Client: What surface of the target does the binder cover?

Consultant: The target is a bacterial polymer-forming cytoskeletal protein. The binder covers its arginine-rich N-terminal loop and a neighbouring strand edge. Every structure here is computed, and every verdict on binding is a prediction rather than a measurement.

Client: The target's sequence is: MRARRDRVQGTVFVRPGSALVASGVRVIGNVQAENAARVDVVEGSRVGGSIQVKQGGRARVTGSTVVGDIQYDANRQALRADRNQVGGSIRIVGNSGGVAVNGSRVDGNLQCKENAPGPTSGGNVVDGNKEDQCARL

The starting binder is: DGKDLPVDTENADRDNADAVEEDPETGGTLYTYFFEDEGDKEGLIIALLAYVPKDGKPPIAVLTPVTPAEVEKYKKDPAAALALFKKLT

Predicted complex (target, then binder):
Amino acid sequence: MRARRDRVQGTVFVRPGSALVASGVRVIGNVQAENAARVDVVEGSRVGGSIQVKQGGRARVTGSTVVGDIQYDANRQALRADRNQVGGSIRIVGNSGGVAVNGSRVDGNLQCKENAPGPTSGGNVVDGNKEDQCARL
Amino acid sequence: DGKDLPVDTENADRDNADAVEEDPETGGTLYTYFFEDEGDKEGLIIALLAYVPKDGKPPIAVLTPVTPAEVEKYKKDPAAALALFKKLT
């Protein structure tokens, strides 16, 4: 087996206007996206840092492990965080396309602020606090 | 230097792709990279399938595991890598 590079799995930056589909892979650092069209991290992927998706379109983190946080800020299309194990917090702020957080294990907090429509959520185990819009979910 | 790829990573740019294939349907270009997965217990490799369209659609990167046999397949037949990209997107 021959690999061309030591690793692609440092931090992956999604360029403005672009999309990422990461399926079944390990990313050692962060996944970071500002003004991206689409970010999917799915199918048992593992992110050693945080997933940060800001000022973009749609995103989906499903069936995956994230050691740090999942952060969705100011996005305009549908967002999901389903069936994940999250070592940090899930923070959902200022999104306008709809957000669902389901079936996830979160060691930190689940915080949902200034989202319109308000988030939907169910089946989560949150070791920290459910805060703000997500306090009653 | 990776200016136009859909993702920025330290290790991939247009000049160092392991395979390049033009999409005959769109004129877009697929750049394929194969990286060893640190901590991989099964000998899997990570493929980055970085698609740069010509028709104004968003560029798309796919990250997916592949086997060493698949690496050799996609190097010999870059059109198969394009087909994989289309299946995954």
């Amino acid at each position: 087996m021959r690999a061309r590079r030591d690793r692609v799995q440092g931090t992956v930056f999604v360029r403005p206007g672009s999309a990422l589909v990461a399926s079944g892979v390990r990313v050692i650092g962060n996944v970071q996206a500002e003004n991206a069209a689409r970010v999917d991290v799915v199918e048992g992927s593992r992110v050693g840092g945080s997933i940060q998706v800001k000022q973009g379109g749609r995103a989906r983190v499903t069936g995956s492990t994230v050691v740090g946080d999942i952060q969705y800020d100011a996005n305009r299309q549908a967002l999901r965080a389903d069936r994940n194990q999250v070592g940090g917090s899930i923070r959902i702020v200022g999104n306008s396309g709809g957000v669902a957080v389901n079936g996830s294990r979160v060691d930190g907090n689940l915080q949902c602020k200034e989202n319109a429509p308000g988030p939907t959520s169910g089946g989560n185990v949150v070791d920290g606090n459910k805060e703000d819009q997500c306090a009653r979910l | 230097d990776g200016k136009d790829l859909p993702v920025d990573t330290e290790n991939a740019d247009r000049d160092n792709a392991d395979a390049v294939e033009e999409d005959p349907e769109t004129g877009g270009t697929l750049y394929t990279y194969f990286f060893e997965d640190e901590g991989d217990k099964e000998g899997l490799i990570i493929a980055l399938l970085a698609y740069v369209p010509k028709d104004g659609k968003p560029p798309i990167a796919v990250l997916t595991p592949v086997t060493p046999a698949e690496v050799e397949k996609y190097k010999k037949d870059p059109a198969a890598a394009l087909a994989l990209f289309k299946k995954l997107t």

One design puts methionine in place of Glu38, lysine in place of Ala61 and aspartate in place of Pro65. Glu38 salt-bridges target Arg7, Ala61 pairs with the target's strand, and Pro65 grazes it. Does this retain less affinity than the start?

Consultant: Yes, far less, by prediction. Met38 meets target Arg5 and Asp65 takes over the bridge, but the binder shifts and loses its backbone bonds to target Arg15. No single mutation can be blamed.

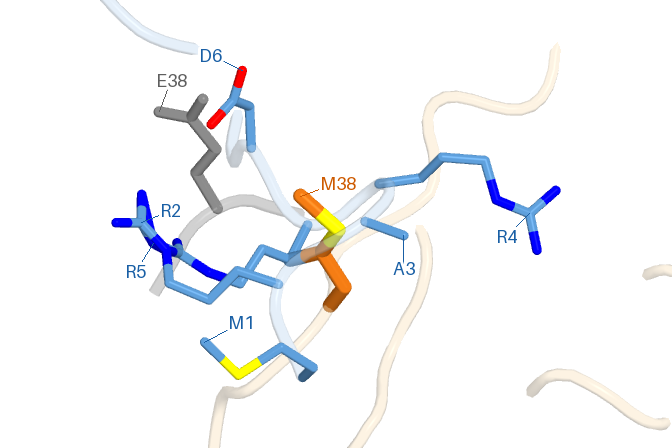
Methionine in place of Glu38 near target Arg5, with the old side chain gray (overlaid on the new pose), the new one orange and the target blue. Throughout, dashed lines are the polar contacts of just the one model drawn; the text goes by what most predictions agree on, which may be fewer bonds.

Client: Does binding get worse or better with isoleucine in place of Val7 and proline in place of Glu38? Val7 lies against target Val12, Phe13 and Val14.

Consultant: Worse, most likely. Ile7 slides toward target Gln9 and Thr11, changing the loop's backbone pairing. Pro38 touches target Val8 but cannot form the salt bridge, which may contribute.

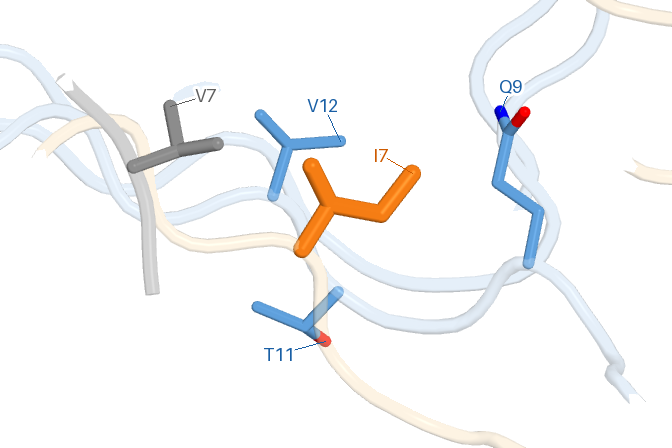
Isoleucine in place of Val7, overlaid, near target Gln9, Thr11 and Val12.

Client: Do glutamine in place of Leu5 and isoleucine in place of Phe35 weaken binding? Leu5's backbone bonds to target Arg15, and Phe35 rests on target Arg5, Arg7 and Val8.

Consultant: Yes, greatly, in the prediction. Gln5 loses that bond, and Ile35 keeps only target Arg5. A branched side chain may cover this stretch less well than a flat ring.

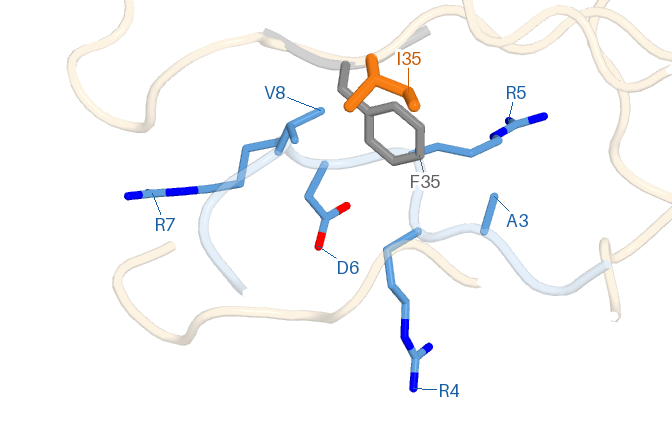
Isoleucine in place of Phe35, near target Arg5, Arg7 and Val8.

Client: Hypothetically, would isoleucine in place of Val7, methionine in place of Glu38 and aspartate in place of Glu72 make binding worse or better? The first two touch the target's loop; Glu72 has no lasting contact.

Consultant: Far worse, as modelled. Ile7 drifts toward target Gln9, Met38 meets target Val8, and Asp72 stays clear. Losing the charge at 38 is again a suspect.

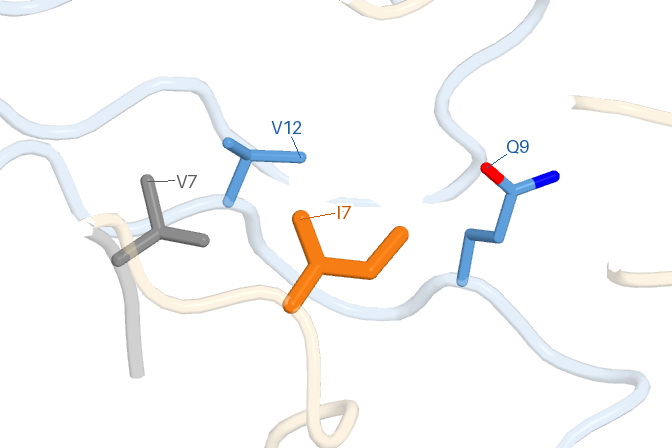
Isoleucine in place of Val7, overlaid, near target Gln9 and Val12.

Client: Take phenylalanine in place of Pro58, methionine in place of Ile60 and lysine in place of Leu63. These touch target Ala37, Ala19 and the Leu20, Ala22, Val25 patch, respectively. Is less affinity retained?

Consultant: Yes, less is predicted. Phe58 leaves target Ala37, while Met60 adds target Arg38. Lys63 keeps the patch and bridges to target Asp6, but a charge among hydrophobic residues may be costly.

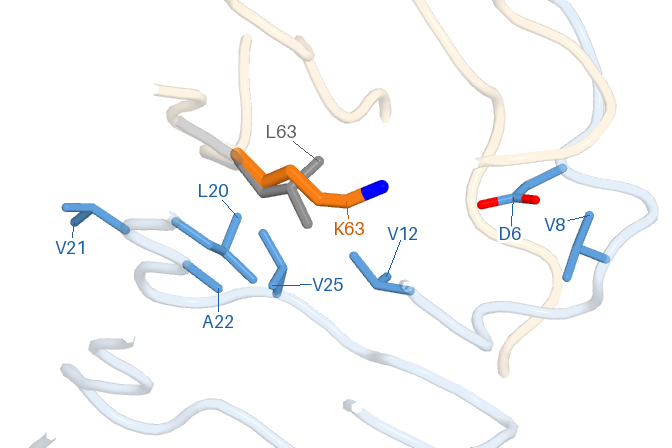
Lysine in place of Leu63, near target Asp6, Leu20, Ala22 and Val25.

Client: Is binding worse or better with valine in place of Ile45, alanine in place of Leu63 and tyrosine in place of Pro65? Ile45 has no lasting contact, Leu63 covers that patch, and Pro65 skims target Gly24.

Consultant: Most likely far worse. No reliable arrangement of the complex emerges, so new contacts are unknown. Alanine may leave the patch uncovered.

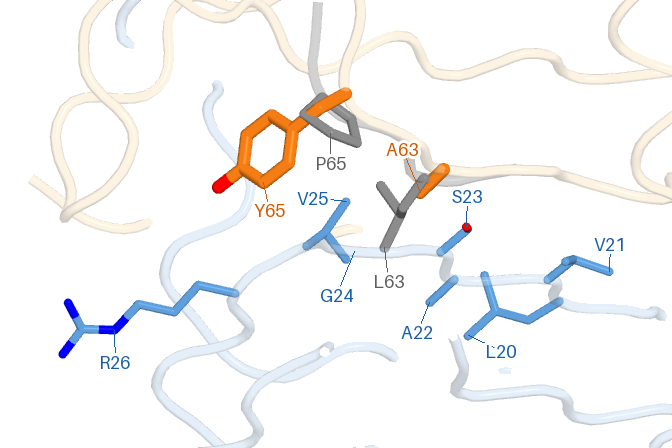
Alanine in place of Leu63 and tyrosine in place of Pro65, by target Leu20 through Arg26.

Client: Do aspartate in place of Pro59, isoleucine in place of Ala61 and arginine in place of Lys75 weaken binding? Pro59 touches target Ser18, it and Ala61 pair with the target's backbone, and Lys75 is free.

Consultant: Yes, sharply, by prediction. The pairing survives and Ile61 reaches target Leu20, but the Ser18 contact and distant backbone bonds to target Arg15 go. Local contacts hardly explain so large a loss.

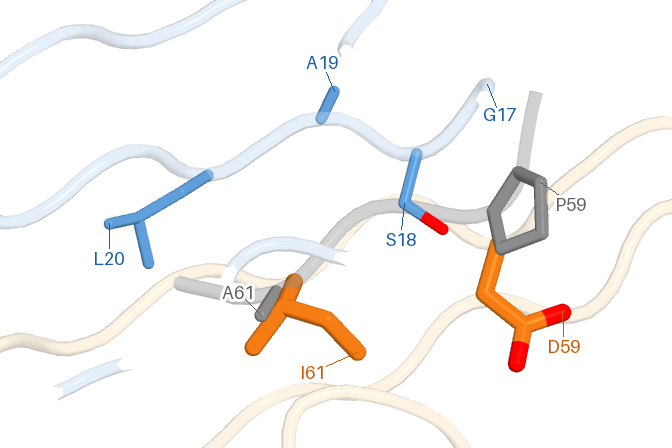
Isoleucine in place of Ala61 and aspartate in place of Pro59, near target Ser18, Ala19 and Leu20.

Client: Would threonine in place of Pro6 and tyrosine in place of Phe35 make binding worse or better? Pro6 bonds to target Arg15's backbone, and Phe35 covers the target's loop.

Consultant: Worse, as computed. Thr6 touches Arg15 without that bond, and Tyr35 keeps only target Val8. Proline's rigidity may help position the binder's loop.

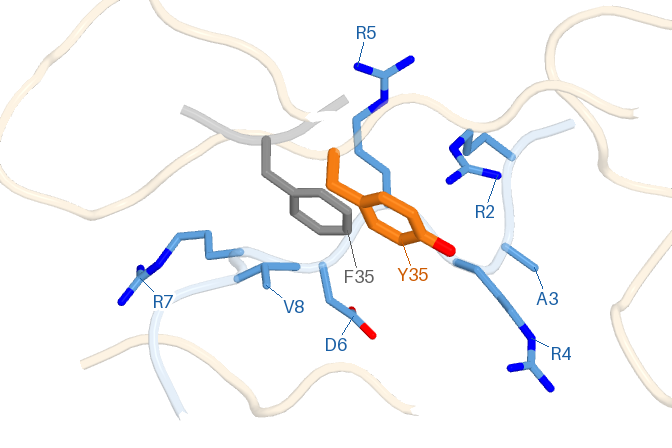
Tyrosine in place of Phe35, near target Arg5, Arg7 and Val8.

Client: Pair tyrosine in place of Phe35 with threonine in place of Asp37, which grazes target Arg26. Is less affinity retained?

Consultant: Yes, much less is expected. Tyr35 only brushes target Arg4 to Asp6, Thr37 has no lasting partner, and the binder shifts. Even an added hydroxyl may be unwelcome at 35.

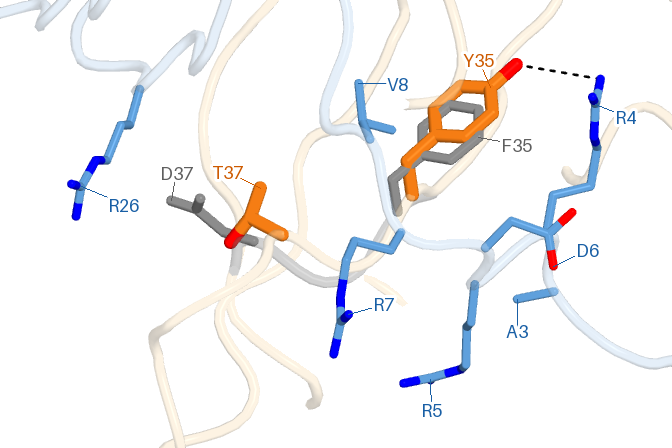
Tyrosine in place of Phe35 and threonine in place of Asp37, with target Ala3 through Val8 and Arg26.

Client: Is binding worse or better with glutamate in place of Asp8 and aspartate in place of Ile46? Asp8 pairs with target Phe13 and salt-bridges target Arg15; Ile46 touches target Val8 and Val25.

Consultant: Better, most likely, and this becomes the running best. Glu8 keeps the pairing and lies along Arg15 without the bridge; Asp46 keeps only Val25. Gains elsewhere may explain it: binder Val7 reaches target Leu20, and binder Asp18 bridges to target Arg2.

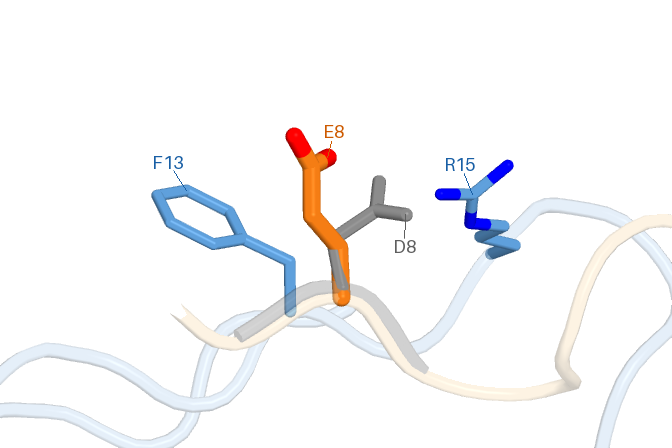
Glutamate in place of Asp8, near target Phe13 and Arg15.

Client: On that design, do alanine in place of Asp4 and isoleucine in place of Lys75 weaken binding? Asp4 salt-bridges target Arg15, and Lys75 sits near the like-charged target Arg2.

Consultant: No, predicted binding looks unaffected, so neither is kept. Ala4 still touches Arg15, and Ile75 meets Arg2. Relieved repulsion may offset the bridges lost by binder Asp4 and Asp18.

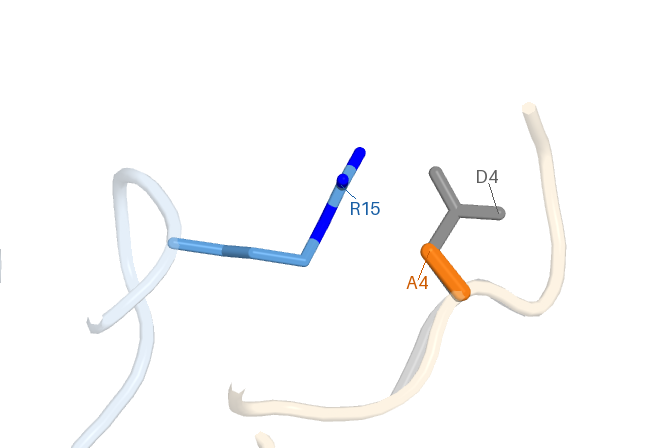
Alanine in place of Asp4, beside target Arg15.

Client: Would isoleucine in place of Val7, glutamine in place of Asp40 and isoleucine in place of Asp46 make binding worse or better? Val7 touches target Val12 to Val14 and Leu20, Asp40 nothing steadily, and Asp46 target Val25.

Consultant: Better, by prediction, giving a new running best. Ile7 covers target Val12 to Val14, Gln40 brushes target Arg26, and the restored Ile46 touches target Gln9 and Val25. The binder shifts, bringing its Asn16, Asp18 and Tyr33 onto target Arg4. Credit cannot be divided, but Ile7's earlier losses both involved replacing Glu38.

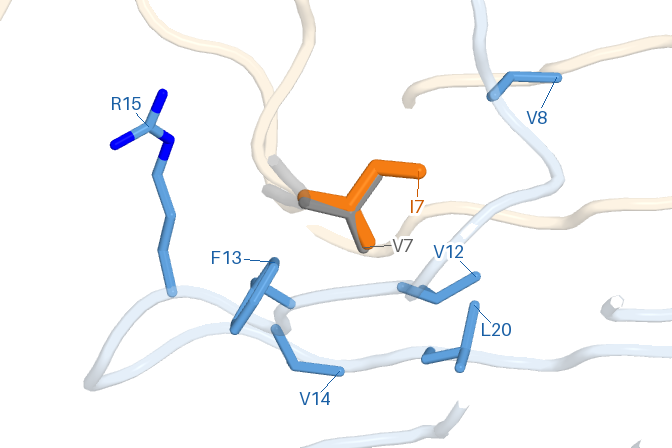
Isoleucine in place of Val7, near target Val12, Phe13 and Val14.

Client: Take glutamine in place of Phe35, asparagine in place of Pro59 and isoleucine in place of Val62. Phe35 now touches target Arg4, Asp6 and Val8, Pro59 pairs with target Ala19, and Val62 grazes target Val21. Is less affinity retained than in the running best?

Consultant: Yes, far less, as modelled. Gln35 moves to target Arg7 and hydrogen-bonds to target Gln9; the other two keep their contacts. Binder Asn16 and Asp18 release target Arg4, perhaps because the ring helped position it.

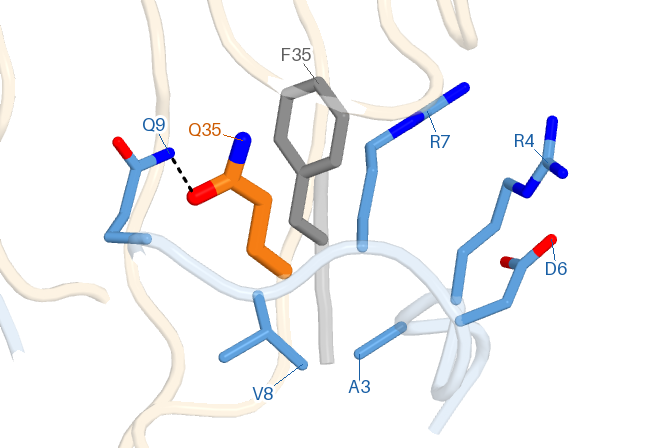
Glutamine in place of Phe35, near target Arg4, Arg7 and Gln9.

Client: Is binding worse or better with aspartate in place of Glu8 and proline in place of Glu38? Glu8 touches target Phe13 and Arg15; Glu38 salt-bridges target Arg7 and hydrogen-bonds to target Val8 and Gln9.

Consultant: Far worse, most likely. Asp8 bridges to Arg15 but leaves Phe13. Pro38 merely touches target Val8 and Ile28; lacking a charge and a backbone NH, it probably cannot anchor this loop.

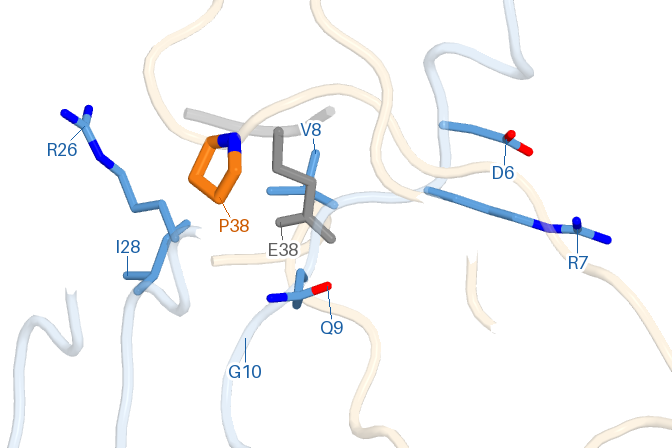
Proline in place of Glu38, near target Arg7, Val8, Gln9 and Ile28.

Client: Do threonine in place of Ile7 and isoleucine in place of Pro59 weaken binding? Ile7 covers target Val12 to Val14, and Pro59 pairs with target Ala19.

Consultant: Yes, heavily, in the prediction. Ile59 keeps the pairing, but Thr7 moves to target Val8, and nearby backbone bonds to target Phe13 and Arg15 go. Threonine may be too polar for that patch.

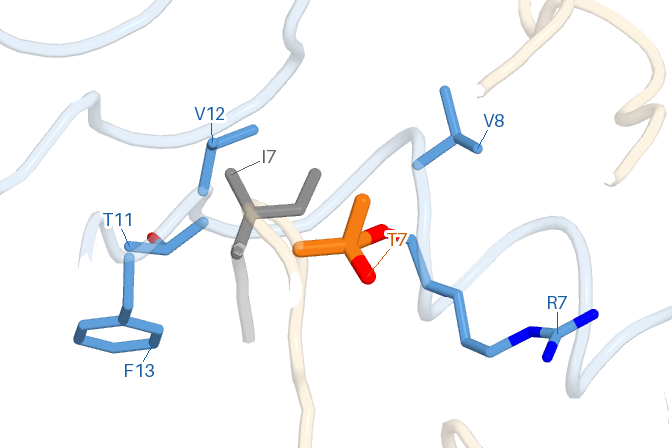
Threonine in place of Ile7, overlaid, near target Val8, Val12 and Phe13.

Client: Would aspartate in place of Glu8 and proline in place of Asn16 make binding worse or better? Glu8 lies along target Phe13 and Arg15, and Asn16's backbone bonds to target Arg4.

Consultant: Worse, as computed. Asp8 keeps the backbone pairing and bridges to Arg15, but loses the side-chain packing. Pro16 loses Arg4. Glutamate's extra length may matter more than the bridge.

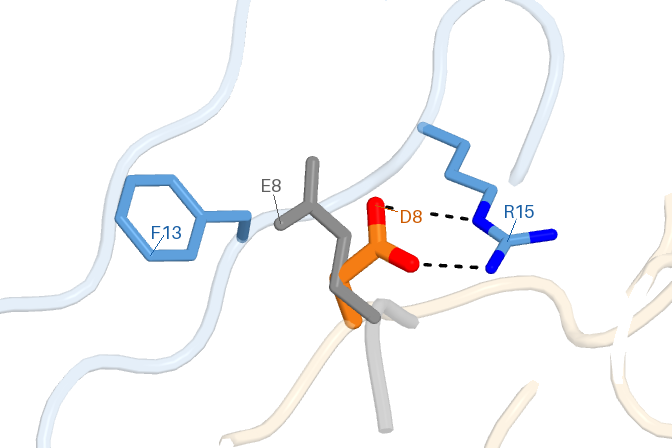
Aspartate in place of Glu8, near target Phe13 and Arg15.

Client: Is less affinity retained with isoleucine in place of Ala12 and serine in place of Asp37? Ala12 skims target Arg4 and Asp6; Asp37 hydrogen-bonds to target Gln9.

Consultant: No, about the same is predicted, and the running best stays. Ile12 has no lasting contact, while Ser37 bonds to target Ala3 and touches target Arg5. The target's loop may offer interchangeable partners here.

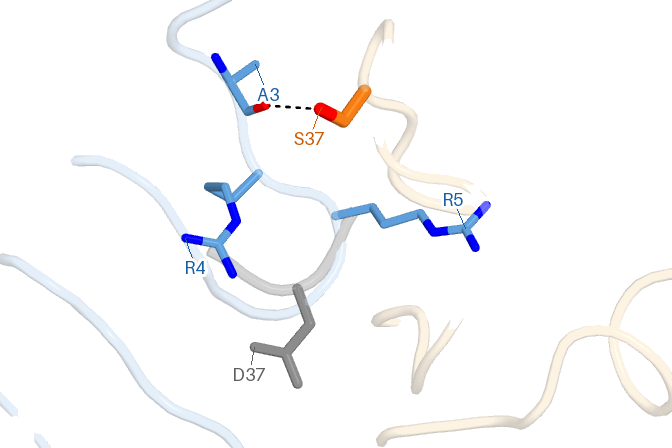
Serine in place of Asp37, overlaid, near target Ala3, Arg4 and Arg5.

Client: Is binding worse or better with lysine in place of Glu36 and phenylalanine in place of Lys75? Glu36 salt-bridges target Arg5 and pairs with target Arg4; Lys75 is now free.

Consultant: Worse, most likely. Lys36 loses the bridge and pairs with target Arg5 and Arg7 instead, while Phe75 meets target Arg2. A positive charge probably suits these arginines poorly.

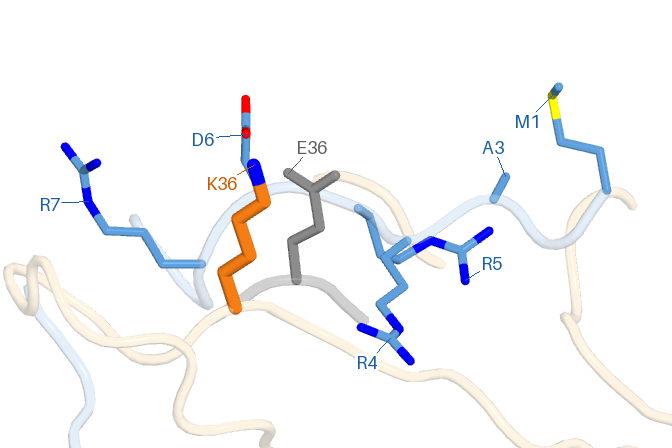
Lysine in place of Glu36, near target Arg4, Arg5 and Arg7.

Client: Do glutamine in place of Leu5, tyrosine in place of Ile7 and tryptophan in place of Ala17 weaken binding? Leu5 bonds to target Arg15, Ile7 covers target Val12 to Val14, and Ala17 grazes target Arg4.

Consultant: Yes, greatly, by prediction. Gln5 only skims target Thr11, Tyr7 touches target Val12 and Leu20, and Trp17 finds no partner. Binder Asp4 also releases Arg15. Tyrosine may be too bulky here.

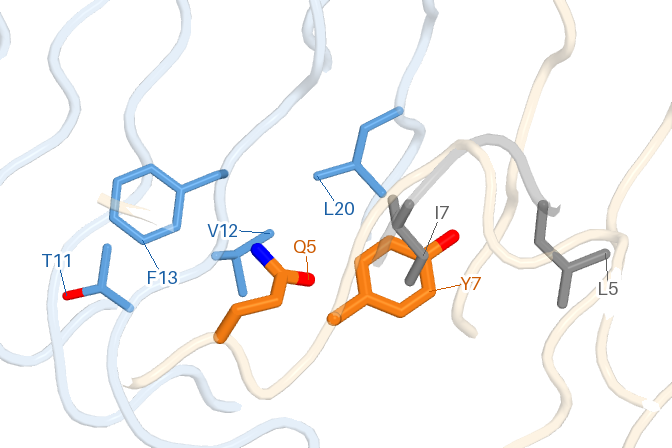
Tyrosine in place of Ile7 and glutamine in place of Leu5, near target Thr11, Val12, Phe13 and Leu20.

Client: Which design is best overall?

Consultant: The one with isoleucine in place of Val7, glutamate in place of Asp8 and glutamine in place of Asp40. It is predicted to bind far better than the start, through a confidently modelled interface.

Its sequence is: DGKDLPIETENADRDNADAVEEDPETGGTLYTYFFEDEGQKEGLIIALLAYVPKDGKPPIAVLTPVTPAEVEKYKKDPAAALALFKKLT

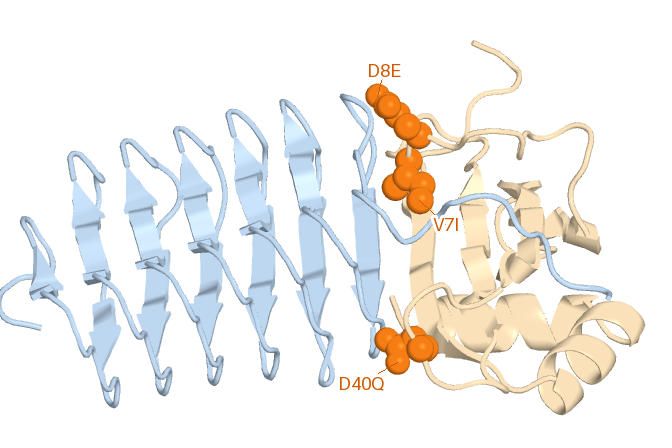
The final complex, with the target pale blue, the binder pale orange and the changed side chains as orange spheres.

Client: What does this target want from a binder?

Consultant: The predictions favor three contact regions, though mutations came in groups, so individual preferences are inferred. Along target Val12 to Arg15, they favor the binder's Leu5 and Pro6 for backbone bonds, a branched hydrophobic side chain at 7 and glutamate at 8. Against the arginine-rich loop, they favor phenylalanine at 35 and acids at 18, 36 and 38. Along target Ala19 to Ser23, they favor backbone pairing from Pro59, Ala61 and Leu63, with leucine covering the hydrophobic patch.

They disfavor polar or bulky side chains at 7, replacing Phe35 even with tyrosine, removing or reversing the charges at 36 and 38, and shrinking or charging Leu63. A new salt bridge alone is no guarantee of better predicted binding.